The starting design is a 68-residue minibinder that rests two of its helices against a largely helical surface of its target, a BTB domain-containing protein from Amniota.

Target: MSDVTFLVEGRPFYAHKVLLFTASPRFKALLSTKPTNDSTCIEINYVKYPIFQLVMQYLYCGGPESLLIKNNEIMELLSAAKFFQLEALQRHCEIICAKGINTDNCVDIYNHAKFLGVTELSTYCEGYFLKNMMVLIENEAFKQLLYDKNGEASGQDVLQDLQRTLAIRIQSIHLSSSKGSIVT

Starting design: MKIFKILKKALKKLSKKLKKGEITPEELIEEFLKDVKKNKGGIDKRFEKFVKIAALAFIYLYAESKKQ

Here is the predicted structure of the unmutated complex.
Amino acid sequence: MSDVTFLVEGRPFYAHKVLLFTASPRFKALLSTKPTNDSTCIEINYVKYPIFQLVMQYLYCGGPESLLIKNNEIMELLSAAKFFQLEALQRHCEIICAKGINTDNCVDIYNHAKFLGVTELSTYCEGYFLKNMMVLIENEAFKQLLYDKNGEASGQDVLQDLQRTLAIRIQSIHLSSSKGSIVT
Amino acid sequence: MKIFKILKKALKKLSKKLKKGEITPEELIEEFLKDVKKNKGGIDKRFEKFVKIAALAFIYLYAESKKQ
Repeated sequence: MSDVTFLVEGRPFYAHKVLLFTASPRFKALLSTKPTNDSTCIEINYVKYPIFQLVMQYLYCGGPESLLIKNNEIMELLSAAKFFQLEALQRHCEIICAKGINTDNCVDIYNHAKFLGVTELSTYCEGYFLKNMMVLIENEAFKQLLYDKNGEASGQDVLQDLQRTLAIRIQSIHLSSSKGSIVT
Repeated sequence: MKIFKILKKALKKLSKKLKKGEITPEELIEEFLKDVKKNKGGIDKRFEKFVKIAALAFIYLYAESKKQ
């Protein structure tokens, strides 16, 4: 028997509070600010209905393995997983993004990861940029990313990120090949 | 833009020199940066930063691939 109703894009979704309380700190907080009667209805304005269905399927199935996620849903689902604090679903979406990365989508994936603060995915994208520089310097989205001075003002500058990631790789190479070589 | 075309040509030249082993990575970085600066005529500071990152990435990713 459901004991909570969500309105998502005007459509009802019936659910169980105990599952949501135990699985998601965001849902726990959301449910704690509402009346507990059976007529309680919570409006969700920041998630599309198909994405909300996927989130609920994840919760009720106890994992992401059964999810059928369309290519155009991956980034929205990643956003929802981050918002609802669903770490396993978030990681699942990150892996799908990383596996599907190419020169046509890498900038979009990077920008989305930076916006969400998903550092592992954005760092993966930085590595992709560094390895595919010859192709990407002709790519218009990548050129726009390089010239975006607004990132400097916000403290999220792609050049700083690339420089840091490259420095870590260079340091790792030097440590693995030669340590304590004080060249006489 | 012509700046990116200049960078692409310079990166291709750098790649060829690294494969031949004619010059050390440090010497190649200095030569590459000098060549790009000569062609810039007023290239802004941000593009110079990117050029250095691109050159270093090419040099050290090539060295990394030799290790497997």

From binder helix 1, F4 lies against target I137, K143 and Y147, L11 and K12 cover M134, and K8 pairs with E138. From helix 3, F50 sits among target M133, I137, F142, L146 and L159, and R46 forms salt bridges with E152 and D157. Further along, binder I53, L56, A57 and Y60 follow the target helix bearing L162, L166 and I170. All structures and binding effects described here are inferred by computation, not measured.

## Mutant 1

With K52->R and L56->Q in helix 3, predicted affinity is about the same, and the starting design remains the running best. Position 52 has no steady target contact with either side chain. Glutamine only grazes target L166, where leucine sat snugly, which suggests that this hydrophobic contact contributes little.

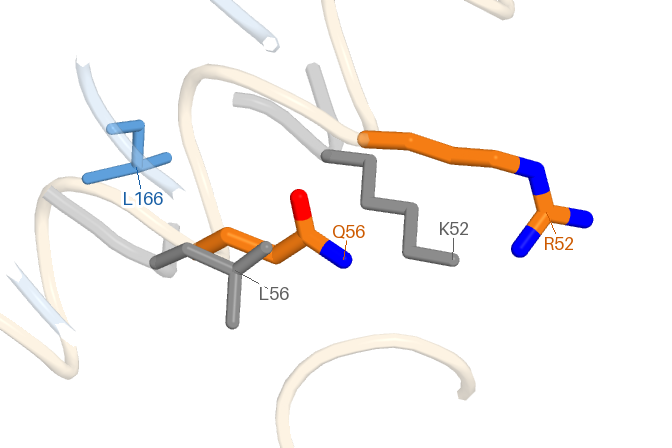
L56->Q and K52->R with target L166; in the close-ups, old side chains are gray, new ones orange and target residues blue. Each close-up shows one of several predicted models, with close polar atoms joined by dashes; the text counts only contacts that most of the models share.

## Mutant 2

L11->V, F50->Y and L61->R together make the modelled interface deteriorate sharply, and none is kept. No reliable pose emerges, so any explanation rests on the old contacts. Tyrosine would bring a hydroxyl into the hydrophobic pocket around binder F50, arginine would put positive charge beside target K131, and valine might fall short of M134.

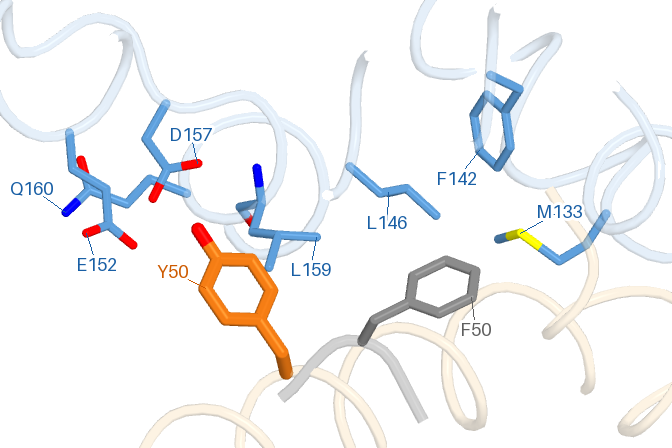
F50->Y, laid onto the earlier design's pose, with target M133, F142, L146 and L159 among the residues drawn.

## Mutant 3

The edits are L11->M, K49->M and Y60->R, and predicted affinity is lower, so the running best stands. Both methionines broaden their contacts, M11 adding target M133, and M49 adding Q160 and Q163. Arginine 60, however, trades the tyrosine's contacts with target I170 and H174 for I173 and R169. Repulsion between the two arginines is a plausible cost.

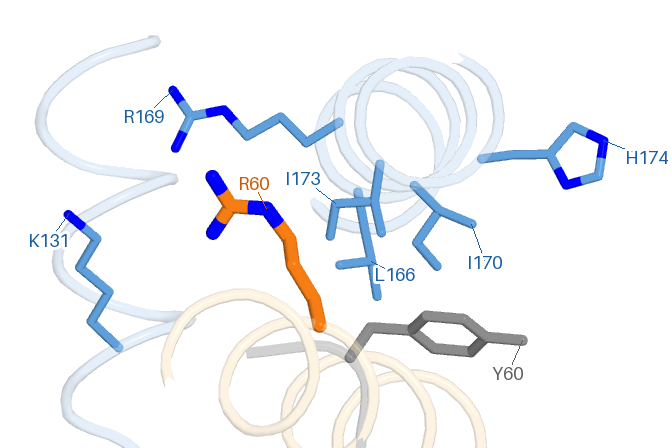
Y60->R with target R169, I170, I173 and H174.

## Mutant 4

K49->R with E64->K leaves the modelled interface about as good as before, and the pair is set aside. Lysine 49 merely leaned on target L159; arginine also forms a salt bridge with D157 and hydrogen bonds to Q160 and Q163. Meanwhile position 64 lets go of target I173, and binder I53 and F58 lose L162 and M134, respectively. Gains and losses may cancel.

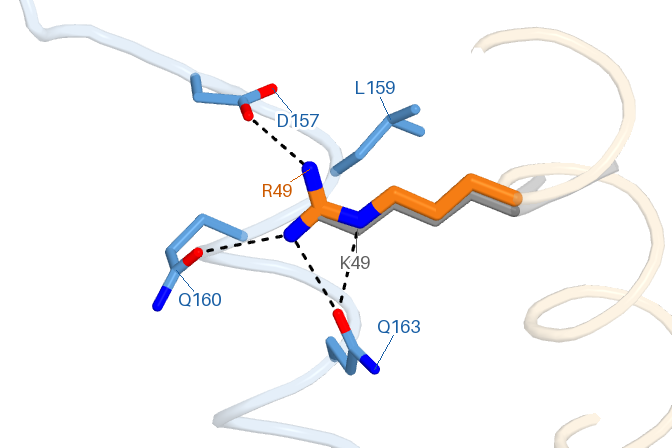
K49->R with target D157, L159, Q160 and Q163.

## Mutant 5

After L61->M and K67->P, predicted affinity is essentially unchanged, and so is the running best. Methionine keeps the leucine's contacts with target L130 and K131 and extends to R169. Proline gives up the lysine's hydrogen bond to target S176, so that bond near the binder's end appears dispensable.

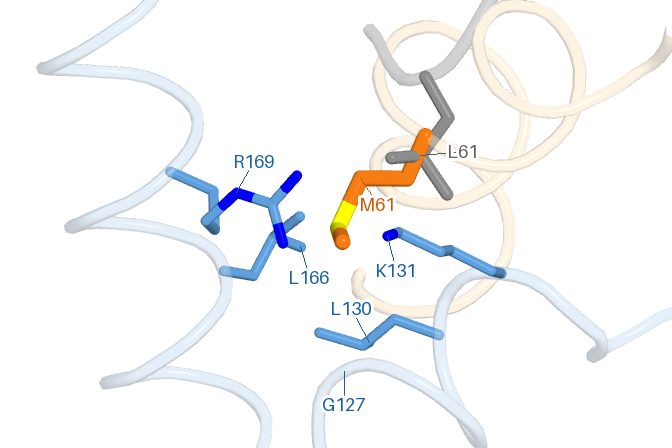
L61->M with target L130, K131 and R169.

## Mutant 6

With N39->R, K49->R and L61->N, the modelled interface improves, and this becomes the running best. Loop position 39 stays clear of the target. R49 again pairs with target D157 and hydrogen bonds to Q163, while N61 replaces the leucine's nonpolar contacts with a hydrogen bond to the backbone of target L130. Both new polar contacts look useful, but K49->R brought no net gain in mutant 4, and no single edit can take the credit.

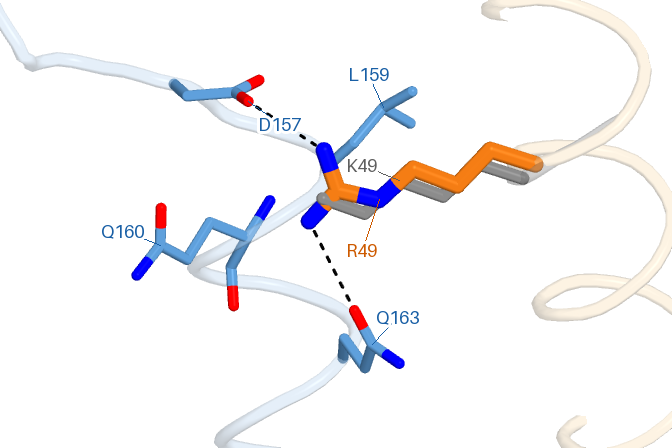
K49->R with target D157, L159 and Q163.

## Mutant 7

L11->I, R46->F and K66->F give a much lower predicted affinity and are discarded. The binder adopts a different pose. R46 had bound target E152, D157 and the L146 backbone; phenylalanine can make none of those polar bonds and touches only Y147. Isoleucine 11 loses target M134, and position 66 has no steady contact before or after. Losses on both helices may contribute.

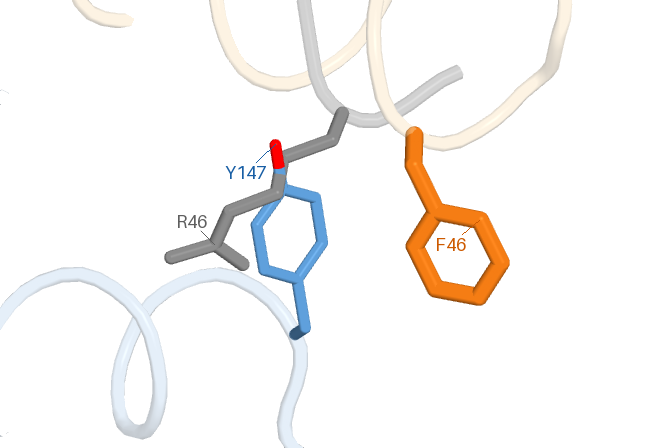
R46->F with target Y147, the old binder laid onto the new pose.

## Mutant 8

Swapping isomers in helix 3, I53->L and L56->I, causes the modelled interface to deteriorate, so neither edit stays. L53 leaves target L159 for L162 and L166 while retaining Q163, and I56 meets L166 and I182. Binder A57 loses target L130. Side-chain shape may matter here, though the contacts do not clearly explain the decline.

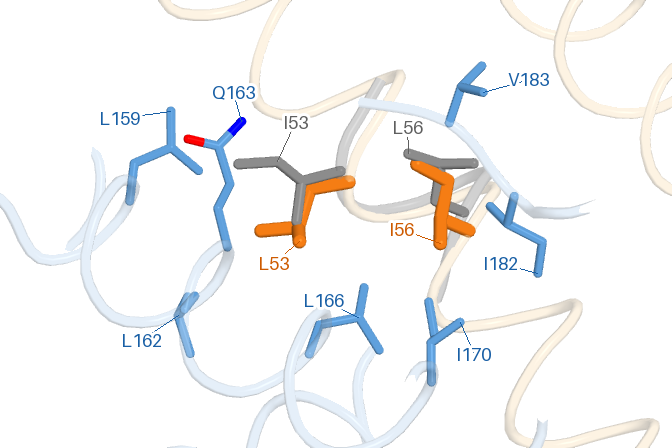
I53->L and L56->I with target L159, L162, Q163, L166 and I182.

## Mutant 9

For F4->N, L11->S and Y62->E, predicted affinity is lower, and the running best is retained. The F4 ring spanned target I137, K143, L146 and Y147, whereas asparagine reaches only I137. Serine 11 misses target M134, binder K8 loses its salt bridge to E138, and position 62 remains out of contact. Small polar residues probably leave too much hydrophobic surface uncovered beneath helix 1.

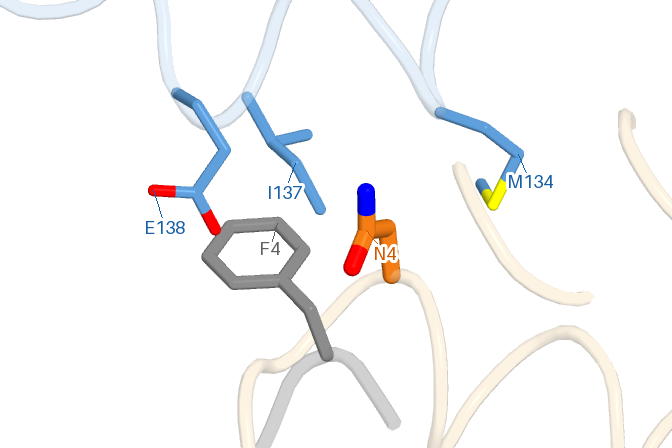
F4->N with target M134, I137 and E138, the old binder laid onto the new pose.

## Mutant 10

Combining L28->E with Y60->A yields a higher predicted affinity and a new running best. Position 28, in helix 2, has no steady target contact either way. Alanine only brushes target L166, R169, I170 and I173, where the tyrosine had lain, but its neighbours gain: binder N61 touches K131 and hydrogen bonds to R169, and A63 reaches I173. Removing the ring may let helix 3 settle closer, although an indirect effect of E28 cannot be excluded.

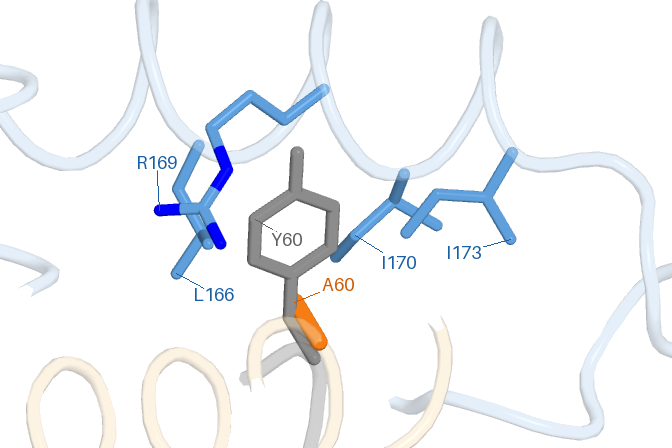
Y60->A with target L166, R169, I170 and I173.

## Mutant 11

I3->L, R46->Y and F47->M produce no real change in the modelled interface and are not carried forward. Position 3 stays off the target, and M47 loosens the contact with target Y147. Tyrosine 46 forfeits the salt bridges to target E152 and D157 but preserves the hydrogen bond to the L146 backbone. Since phenylalanine lost that bond in mutant 7, hydrogen bonding may matter more here than charge.

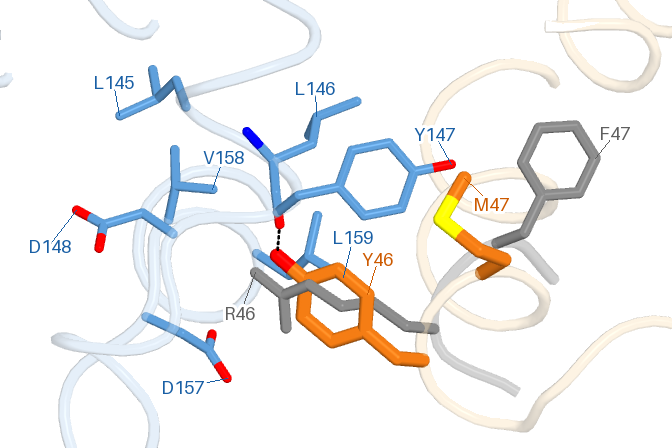
R46->Y and F47->M with target L146, Y147, D157 and L159.

## Mutant 12

Under F58->W, A63->L and E64->L, the modelled interface deteriorates severely, and all are dropped. In the running best, E64 forms salt bridges with target K131 and R169; leucine retains only the I173 contact. L63 moves from target I173 to L175, while W58 still meets M134. Lost charge pairing is a likely cost, perhaps compounded by bulk. E64->K was tolerated in mutant 4, but that background lacked these bridges.

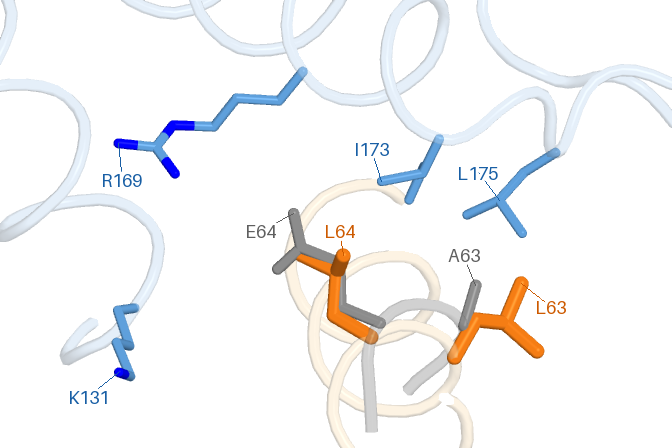
E64->L and A63->L with target K131, R169, I173 and L175.

## Mutant 13

Predicted affinity is higher with K12->R and F58->V, and this mutant takes over as the running best. Both positions ease away from target M134, now only skimming it. Around them, binder L11 regains M134, K8 hydrogen bonds to its backbone, and A54 meets target M133. The smaller valine may give these neighbours room to close in, though it is not tested apart from R12.

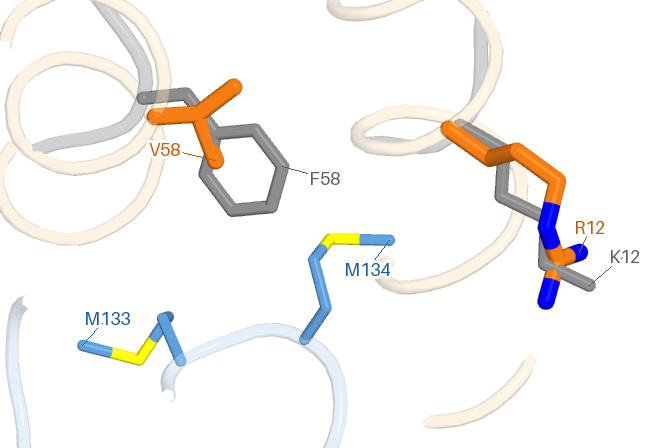
F58->V and K12->R with target M133 and M134.

## Mutant 14

F4->D paired with N61->Q leaves predicted affinity far lower, and the running best holds. Aspartate gains a salt bridge with target K143 but abandons I137, L146 and Y147 and lies against the acidic E138. Glutamine, one carbon longer than asparagine, bonds to the backbone of target K131 instead of L130 and loses R169. Binder E64 also parts from K131. Either site could account for the decline.

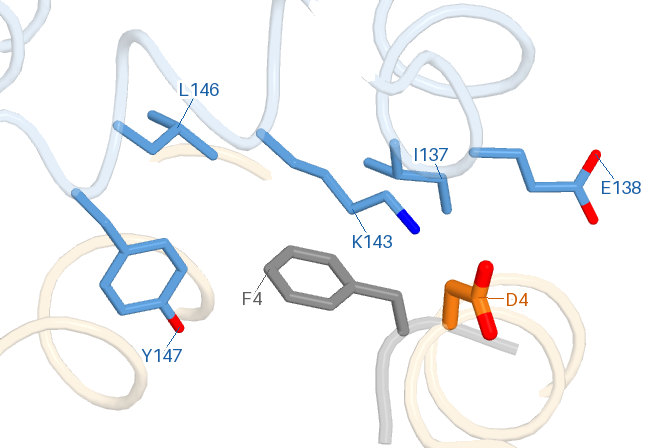
F4->D with target I137, E138, K143, L146 and Y147.

## Mutant 15

The modelled interface deteriorates greatly on making E26->N and F47->G, so both are left behind. Neither position had more than a glancing contact: E26 with target V183, exchanged now for Q163, and F47 with Y147, now lost. Yet the pose shifts, separating binder K8 from target M134 and A63 from I173. Because methionine was tolerated at 47, glycine may be unsettling helix 3 or removing internal support.

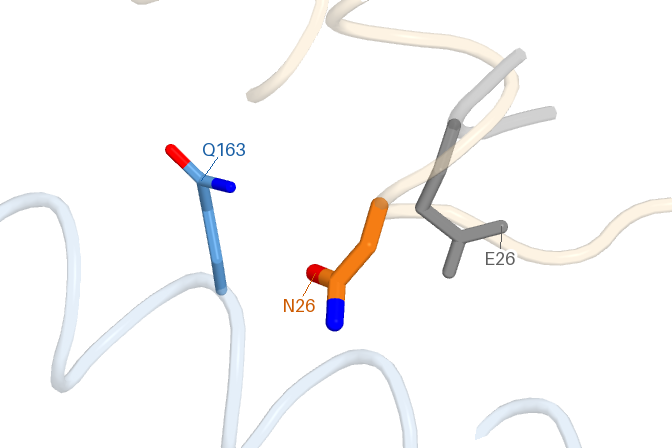
E26->N with target Q163, the old binder laid onto the new pose.

## Mutant 16

Introducing A60->F and N61->M results in a much lower predicted affinity, and the running best is unchanged. The ring lies against target L166, R169, I170 and I173, but M61 lacks the hydrogen bonds to L130 and R169. Binder E64 loses its salt bridges, and A63 leaves I173. Methionine 61 was harmless in mutant 5, before this polar network existed; here it and the restored bulk probably undo the close fit.

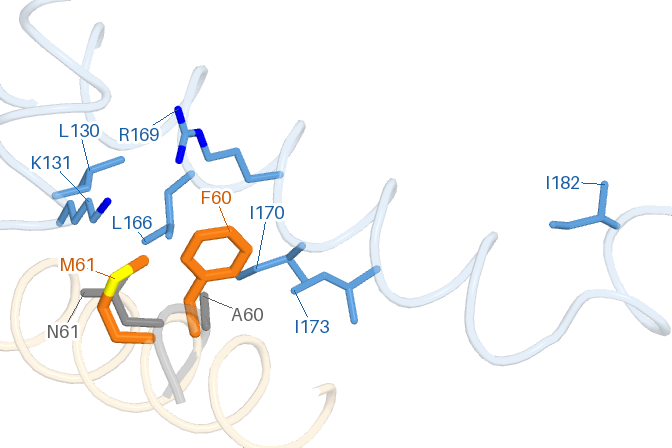
A60->F and N61->M with target L130, K131, L166, R169, I170 and I173.

## Mutant 17

With R12->E and L56->H, predicted affinity stays roughly level, and neither edit is adopted. Glutamate 12 rests against target M134, suggesting that positive charge is unnecessary there. Histidine 56 loses target T184 and only just reaches L166, echoing the tolerance for glutamine in mutant 1.

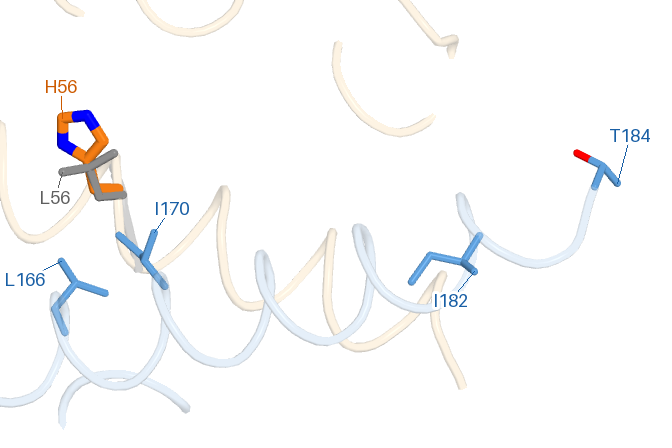
L56->H with target L166, I170, I182 and T184.

## The overall best and what the target wants

Mutant 13 is the overall best, carrying K12->R, L28->E, N39->R, K49->R, F58->V, Y60->A and L61->N. Its modelled interface is confidently placed, and its predicted affinity is far higher than that of the starting design.

Final design: MKIFKILKKALRKLSKKLKKGEITPEEEIEEFLKDVKKRKGGIDKRFERFVKIAALAVIANYAESKKQ

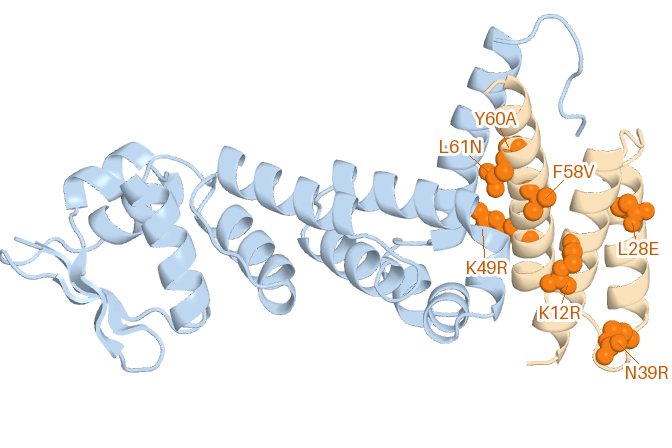
The final complex, with the target pale blue, the binder pale orange and side chains that differ from the start as orange spheres.

The predictions favor a hydrophobic centre flanked by polar contacts, though every edit was tested in company. At the centre, they favor keeping binder F50 in the pocket of target M133, I137, F142, L146 and L159, F4 across I137 and Y147, L11 against M134, and I53 against L159 and Q163.

At one end of helix 3, they favor a hydrogen-bond donor at binder 46 for the target L146 backbone, and arginine at 49 for D157 and Q163. At the other, they favor asparagine at 61 for the L130 backbone and R169, and glutamate at 64 for K131 and R169. Small residues at binder 58, 60 and 63 seem to let those surfaces meet, while 12, 56 and 67 appear forgiving.

The changes to avoid, on these predictions, are small polar residues at binder 4 or 11, glycine at 47, positive charge at 60 or 61, and bulk that adds local contact at the expense of its neighbours' fit.